# Side-chain edits in an antibody Fv designed against an acyl carrier protein

The target is an acyl carrier protein from Campylobacterales.

Target sequence: MDKQEFNELLKRVNLTKKEFAELVGVLPTSVNNWGSSQNIPYWVETWLLNYEKSNRYEKIKELTKDI

Starting Fv, numbered sequentially along each chain: VH: QVQLVQSGGGVVQPRRSLRLSCAASGFTFSDYEMHWVRQAPGKGLEWVAVILYDGSNKYYADSVKGRFTVSRDNSKNTLYLQMNSLRAEDTSVYYCARNLQSPFSPRLYVAALGTWGQGTLVTVSS VL: QPVLTQPPSASGSPGQRVTISCSGSSSNIGVLGVNWYQQLPGTAPKLLIYSDDKRPSGVPDRFSGSKSGTSASLAISGLQSEDEAVYYCAALDDNRDTGLVFGGGTKLTVL

All structures and binding outcomes described here come from prediction, and none has been measured.

## Trial 1. Heavy-chain P103V/light-chain L32D

Heavy-chain Pro103, in CDR-H3, rests against target Lys53. Light-chain Leu32, in CDR-L1, contacts target Val24 and Trp47 and shares a backbone hydrogen bond with Val24. P103V/L32D may leave the binder about as potent as the start, which remains the current lead.

Val103 meets target Thr46 and Leu49, and its loop gains hydrogen bonds to target Asn50, but Asp32 holds no lasting contact. A heavy-chain gain may cancel a light-chain loss.

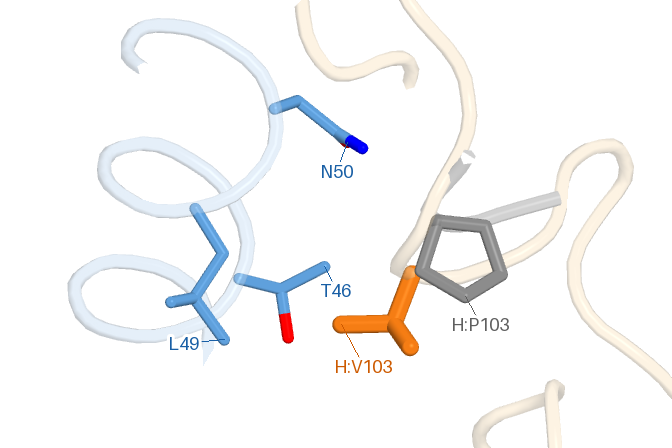
Heavy-chain P103V near target Thr46, Leu49 and Asn50 (blue), with the old binder laid onto the new pose, the old side chain gray and the new one orange. These views use one predicted model apiece and draw its polar contacts as dashes; the discussion ignores those that don't recur across predictions.

## Trial 2. Light-chain D94S

Light-chain Asp94, in CDR-L3, touches target Val26 and hydrogen-bonds through its backbone to target Trp34. Introducing D94S gives no predicted shift in binding, and the current lead stands.

Ser94 keeps both contacts and adds a backbone hydrogen bond to target Gln38. The carboxylate appears dispensable where the main chain does the bonding.

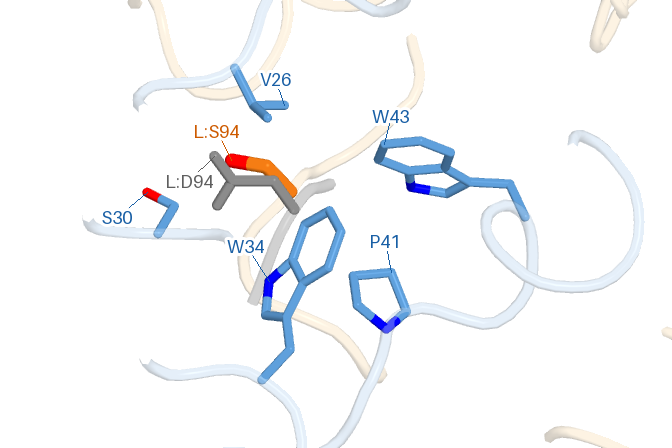
Light-chain D94S with target Val26, Ser30, Trp34, Pro41 and Trp43.

## Trial 3. Heavy-chain N57S/light-chain D94S

D94S returns alongside an edit to heavy-chain Asn57, a CDR-H2 residue hydrogen-bonded to target Glu45. Against the current lead, N57S/D94S likely wins on predicted binding, and both edits are carried forward.

Ser57 keeps the Glu45 bond and Ser94 behaves as before, while heavy-chain Leu108 leaves target Trp47. Since D94S alone ties, the gain probably comes from N57S or the combination, though the contacts do not explain it.

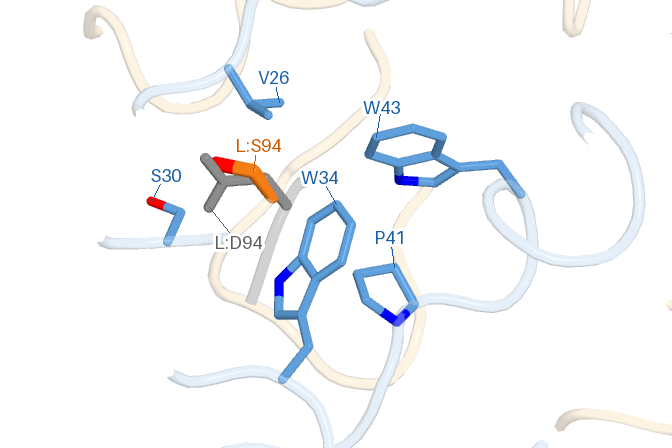
Light-chain D94S, one edit of the pair, near target Val26, Trp34 and Trp43.

## Trial 4. Heavy-chain R107Q

Heavy-chain Arg107, in CDR-H3, only grazes target Asn50 and Ser54. R107Q is predicted to make an equivalent binder and is not kept.

Gln107 is just as peripheral, which suggests that the positive charge contributes little.

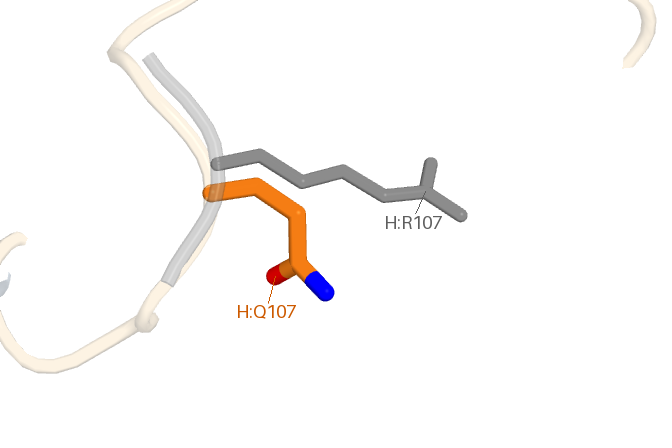
Heavy-chain R107Q, with no target residue near enough to be drawn.

## Trial 5. Heavy-chain P103L

In the current lead, heavy-chain Pro103 lies against target Asn50. P103L is predicted to render the binder more potent and is adopted.

Leu103 spans target Leu49, Asn50 and Lys53, and heavy-chain Tyr53 gains hydrogen bonds to target Thr46 and Asn50. The longer aliphatic side chain probably covers this helix face more fully, and removing proline may also let the loop adjust.

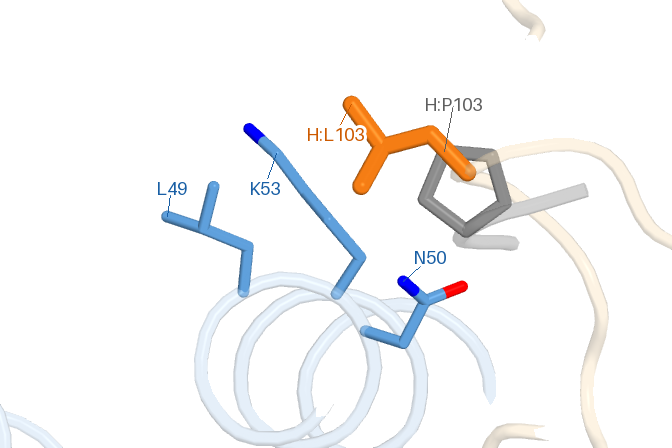
Heavy-chain P103L with target Leu49, Asn50 and Lys53.

## Trial 6. Light-chain L92I/T98I

In CDR-L3, light-chain Leu92 sits against target Tyr42 and Trp43, while light-chain Thr98 merely brushes Tyr42. Introducing L92I/T98I brings no shift in computed binding, so neither is retained.

Ile92 keeps both aromatic contacts, and Ile98 has no stable partner. Light-chain Val31 gains contact with target Val24 as light-chain Leu32 loses its backbone bond there. Position 92 seems to accept another aliphatic residue of equal size.

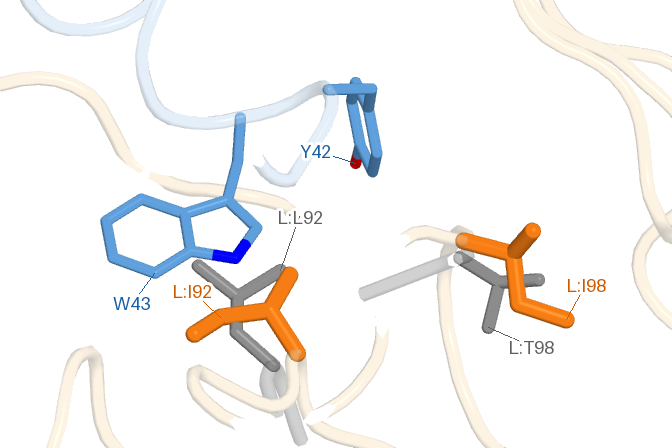
Light-chain L92I/T98I with target Tyr42 and Trp43.

## Trial 7. Heavy-chain A111G

Heavy-chain Ala111, in CDR-H3, makes marginal contact with target Tyr42. A111G likely ties with the current lead on modelled binding and is set aside.

Gly111 remains marginal. CDR-H3 gains backbone hydrogen bonds to target Asn50, while other heavy-chain contacts with target Tyr42 and Thr46 lapse, possibly an even exchange.

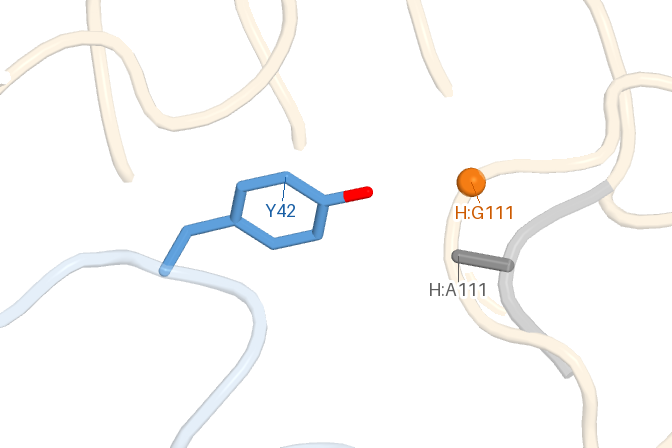
Heavy-chain A111G beside target Tyr42.

## Trial 8. Heavy-chain L103Y

Heavy-chain Leu103 covers target Leu49, Asn50 and Lys53. Relative to the current lead, L103Y is predicted to make a poorer binder, and leucine stays.

Tyr103 engages only Lys53, through packing and a backbone hydrogen bond. Heavy-chain Glu33 and Tyr53 also lose their hydrogen bonds to target Thr46. The rigid ring probably fits the helix less well than leucine and disturbs neighbouring loops.

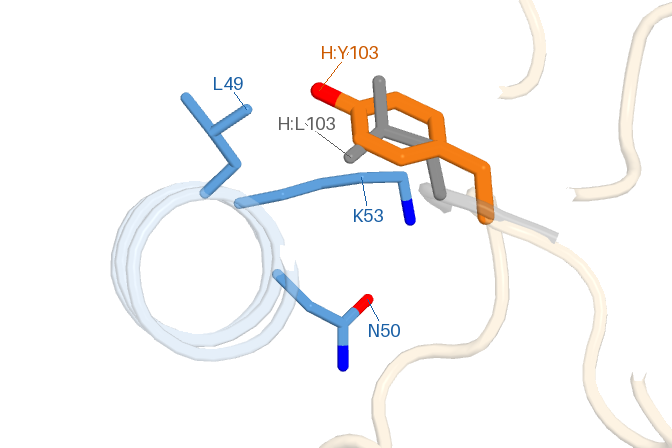
Heavy-chain L103Y with target Leu49, Asn50 and Lys53.

## Trial 9. Heavy-chain S57Q/P106A

Heavy-chain Ser57 hydrogen-bonds to target Glu45. Heavy-chain Pro106, in CDR-H3, leans on target Tyr57 and bonds through its backbone to target Ser54. S57Q/P106A is expected to leave the binder equally potent and is not adopted.

Gln57 keeps the Glu45 bond and reaches the backbone of target Met1, while Ala106 reproduces the proline's contacts. Elsewhere, new bonds to target Asn50 may offset contacts lost around target Tyr42, Glu45 and Thr46.

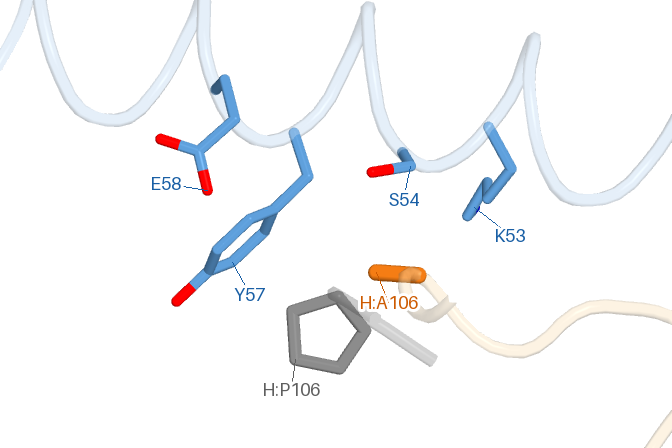
Heavy-chain P106A with target Lys53, Ser54, Tyr57 and Glu58.

## Trial 10. Heavy-chain P106T

Heavy-chain Pro106, which contacts target Ser54 and Tyr57, is now edited alone. Introducing P106T produces no predicted change in binding, and proline remains.

Thr106 makes the same contacts, so the proline ring seems unnecessary for positioning this part of the loop.

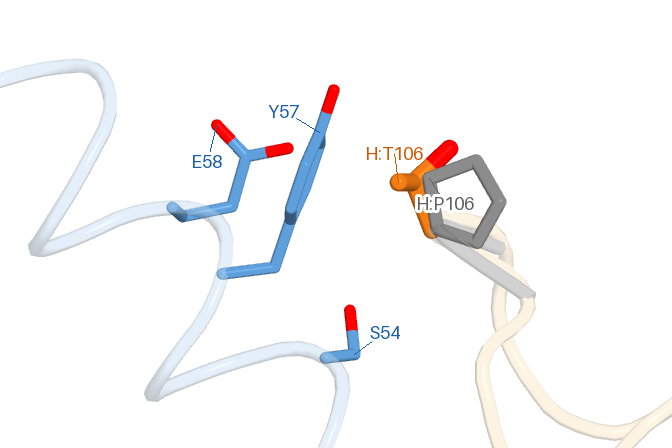
Heavy-chain P106T with target Ser54, Tyr57 and Glu58.

## Trial 11. Heavy-chain P106I/light-chain D93S

Heavy-chain Pro106, beside target Ser54 and Tyr57, changes together with light-chain Asp93, whose CDR-L3 backbone bonds to target Trp43. P106I/D93S is predicted to tie with the current lead and is not carried forward.

Both new residues preserve these contacts. The tolerance probably arises because the hydrogen bonds at both positions use the binder's main chain.

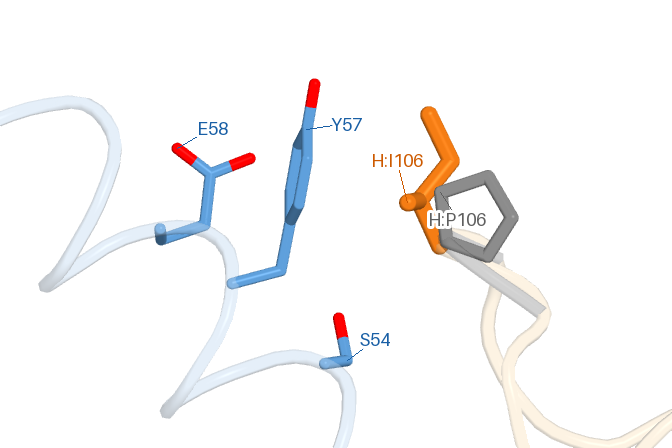
Heavy-chain P106I with target Ser54, Tyr57 and Glu58.

## Trial 12. Heavy-chain S57N

Heavy-chain Ser57, bonded to target Glu45, reverts to the starting asparagine. S57N makes a poorer binder in the prediction, so serine is retained.

Asn57 both bonds to and presses against Glu45, while heavy-chain framework Trp47 loses contact with target Tyr42. This supports a role for serine in trial 3. Size alone is an unlikely reason, because the larger glutamine is tolerated in trial 9; asparagine may instead impose a less suitable bonding geometry.

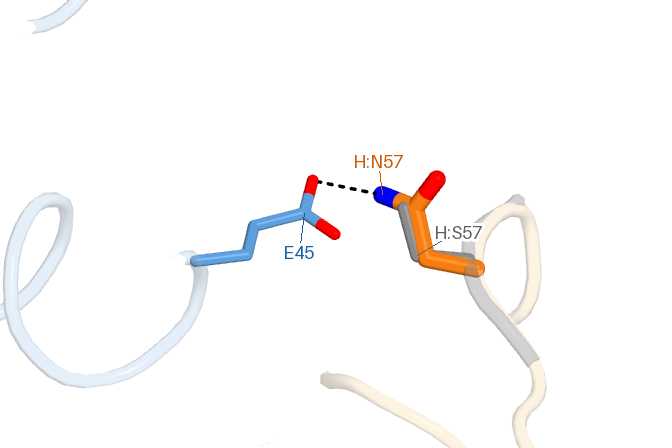
Heavy-chain S57N beside target Glu45.

## Trial 13. Light-chain L92K

Light-chain Leu92 lies against the rings of target Tyr42 and Trp43. L92K is predicted to render the binder far less potent and is rejected.

The complex can no longer be modelled reliably, so the new contacts are unknown. Given the tolerance of isoleucine, the likely cause is the cost of burying a charge in a hydrophobic patch.

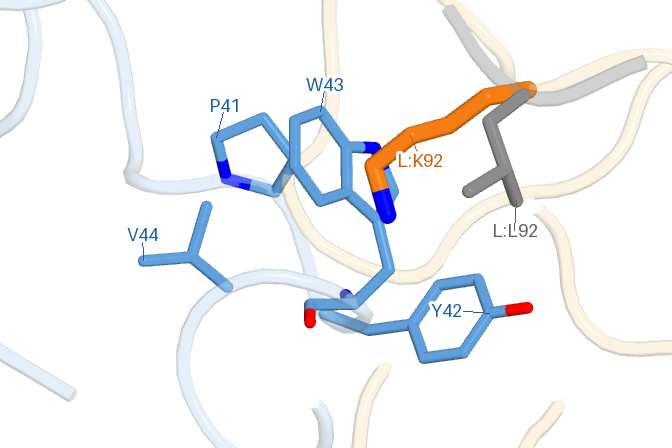
Light-chain L92K laid onto the earlier design's pose, with target Pro41, Tyr42, Trp43 and Val44.

## Trial 14. Heavy-chain V50K/light-chain L92F

Heavy-chain Val50, in CDR-H2, contacts target Tyr42, and light-chain Leu92 contacts both Tyr42 and Trp43. Introducing V50K/L92F brings a large decline in predicted binding, and neither edit is kept.

No dependable pose emerges. Lysine may bury a charge beside Tyr42, or phenylalanine may crowd the aromatic pair, but their effects cannot be separated.

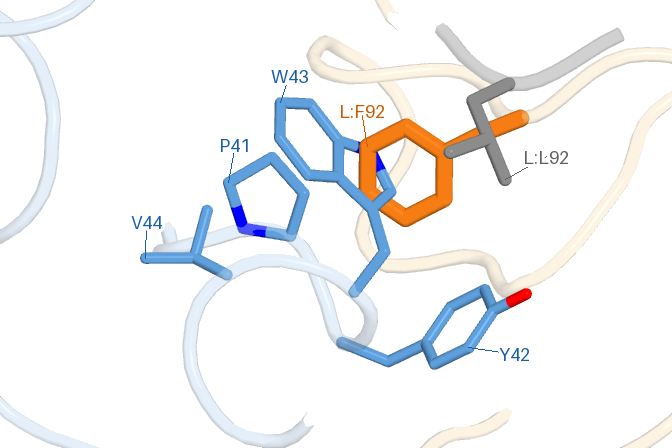
Light-chain L92F laid onto the earlier design's pose, with target Pro41, Tyr42, Trp43 and Val44.

## Trial 15. Heavy-chain Y59F

Heavy-chain Tyr59, in CDR-H2, rests on target Tyr42 and hydrogen-bonds to target Glu45 and the Met1 backbone. Against the current lead, Y59F likely loses on computed binding and is discarded.

Phe59 keeps the ring contact but forms neither bond, and heavy-chain Glu33, Trp47 and Leu52 also lose contacts. Because the edit removes only the hydroxyl, that group appears to help anchor the region.

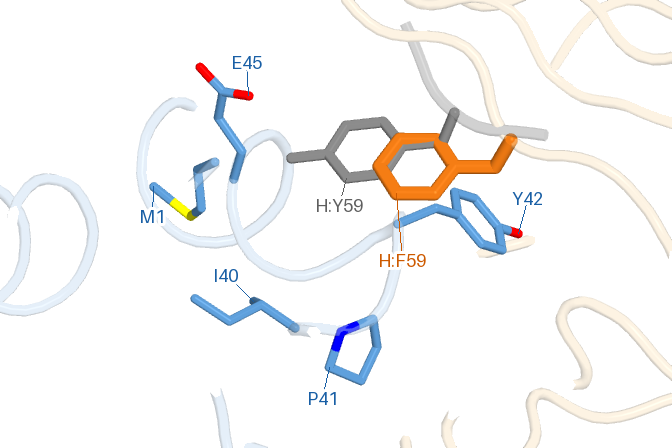
Heavy-chain Y59F with target Met1, Tyr42 and Glu45.

## Trial 16. Light-chain V31Y/D97F

Light-chain Val31, in CDR-L1, touches target Val26 and Trp43, and light-chain Asp97, in CDR-L3, touches target Asn39. V31Y/D97F is predicted to make a much poorer binder, leaving the current lead in place.

The variant cannot be placed on the target with confidence. Tyrosine may overfill the valine's space, or phenylalanine may suit the polar Asn39 poorly; either or both could be responsible.

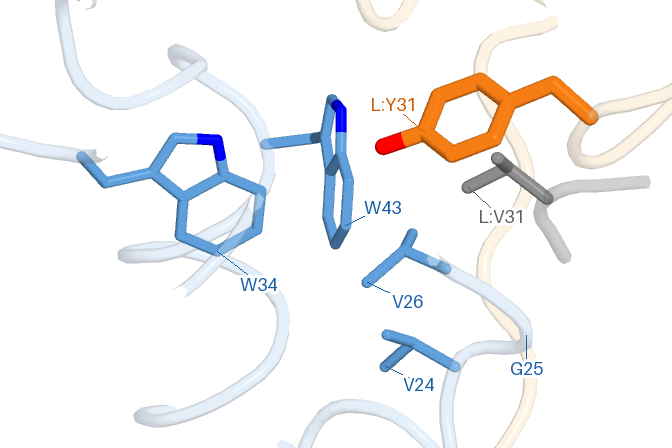
Light-chain V31Y with target Val24, Gly25, Val26, Trp34 and Trp43.

## Trial 17. Light-chain G99S

Light-chain Gly99, in CDR-L3, scarcely reaches target Pro41, Tyr42 and Trp43. G99S is expected to render the binder more potent and joins the current lead.

Ser99 settles against Pro41 and hydrogen-bonds to the Tyr42 backbone. A small polar side chain plausibly fills a gap without displacing its neighbours.

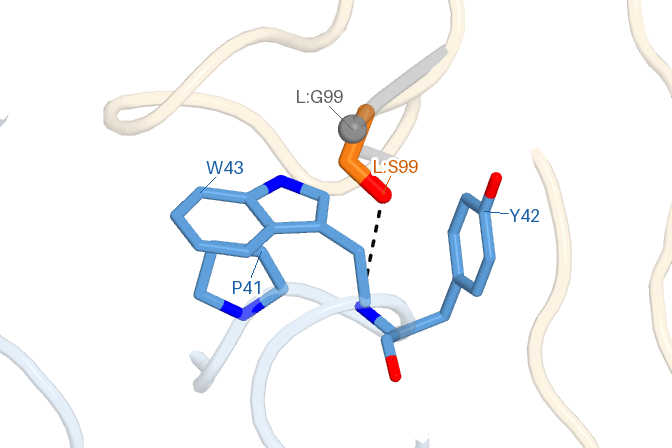
Light-chain G99S with target Pro41, Tyr42 and Trp43.

## Trial 18. Heavy-chain Y59G

Heavy-chain Tyr59 still engages target Met1, Tyr42 and Glu45. Introducing Y59G gives a decline in predicted binding, and tyrosine stays.

Gly59 has no persistent target contact, and heavy-chain Trp47 and Leu52 lose their packing. New CDR-H3 bonds to target Asn50 apparently cannot replace the missing ring and hydroxyl.

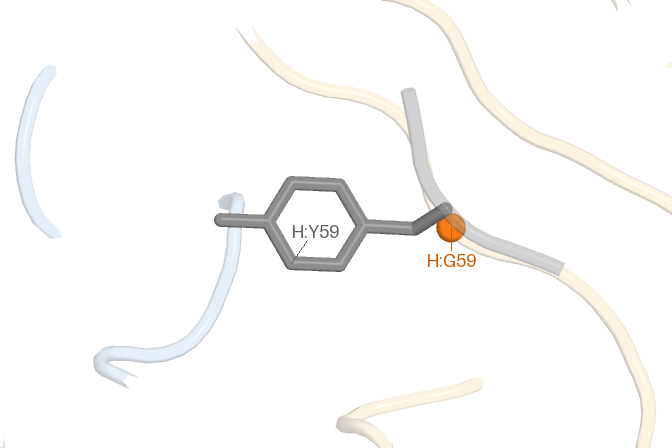
Heavy-chain Y59G, with the old binder laid onto the new pose and no target residue near enough to be drawn.

## The resulting design

The best design carries heavy-chain N57S/P103L and light-chain D94S/G99S. It is predicted to bind far better than the start, and its interface is modelled with confidence.

Final sequence: VH: QVQLVQSGGGVVQPRRSLRLSCAASGFTFSDYEMHWVRQAPGKGLEWVAVILYDGSSKYYADSVKGRFTVSRDNSKNTLYLQMNSLRAEDTSVYYCARNLQSLFSPRLYVAALGTWGQGTLVTVSS VL: QPVLTQPPSASGSPGQRVTISCSGSSSNIGVLGVNWYQQLPGTAPKLLIYSDDKRPSGVPDRFSGSKSGTSASLAISGLQSEDEAVYYCAALDSNRDTSLVFGGGTKLTVL

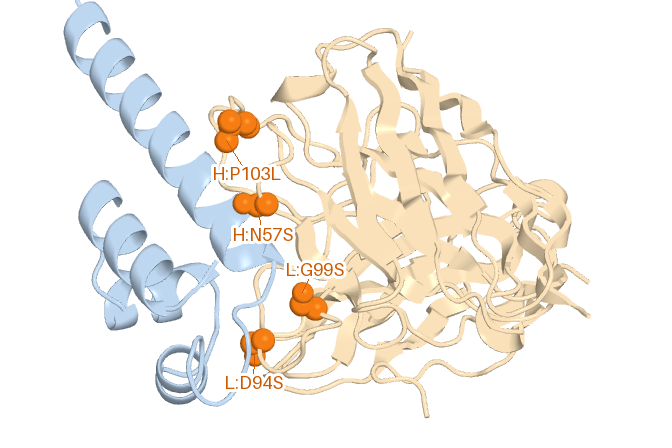
The whole final complex, with the target pale blue, the binder pale orange and side chains that differ from the start as orange spheres.

## What the target wants from a binder

The predictions favor a close hydrophobic fit around target Tyr42 and Trp43, supplied by heavy-chain His35, Trp47, Val50 and Tyr59 and light-chain Val31 and Leu92, where isoleucine also serves. Light-chain Leu32 and heavy-chain Tyr109 extend this surface to target Trp47. Further along the helix, heavy-chain position 103 does best with leucine against target Leu49 and Lys53.

Around this core, they favor well-placed hydroxyls: heavy-chain Ser57 and Tyr59 toward target Glu45, and light-chain Ser99 toward the target Tyr42 backbone. Heavy-chain positions 106, 107 and 111 and light-chain positions 93, 94 and 98 tolerate the edits tried.

They disfavor lysine at light-chain 92, tyrosine at heavy-chain 103, asparagine at heavy-chain 57 and loss of the heavy-chain Tyr59 hydroxyl. Other additions of charge or aromatic bulk around target Tyr42 and Trp43 also look unfavorable, although that evidence comes only from paired edits.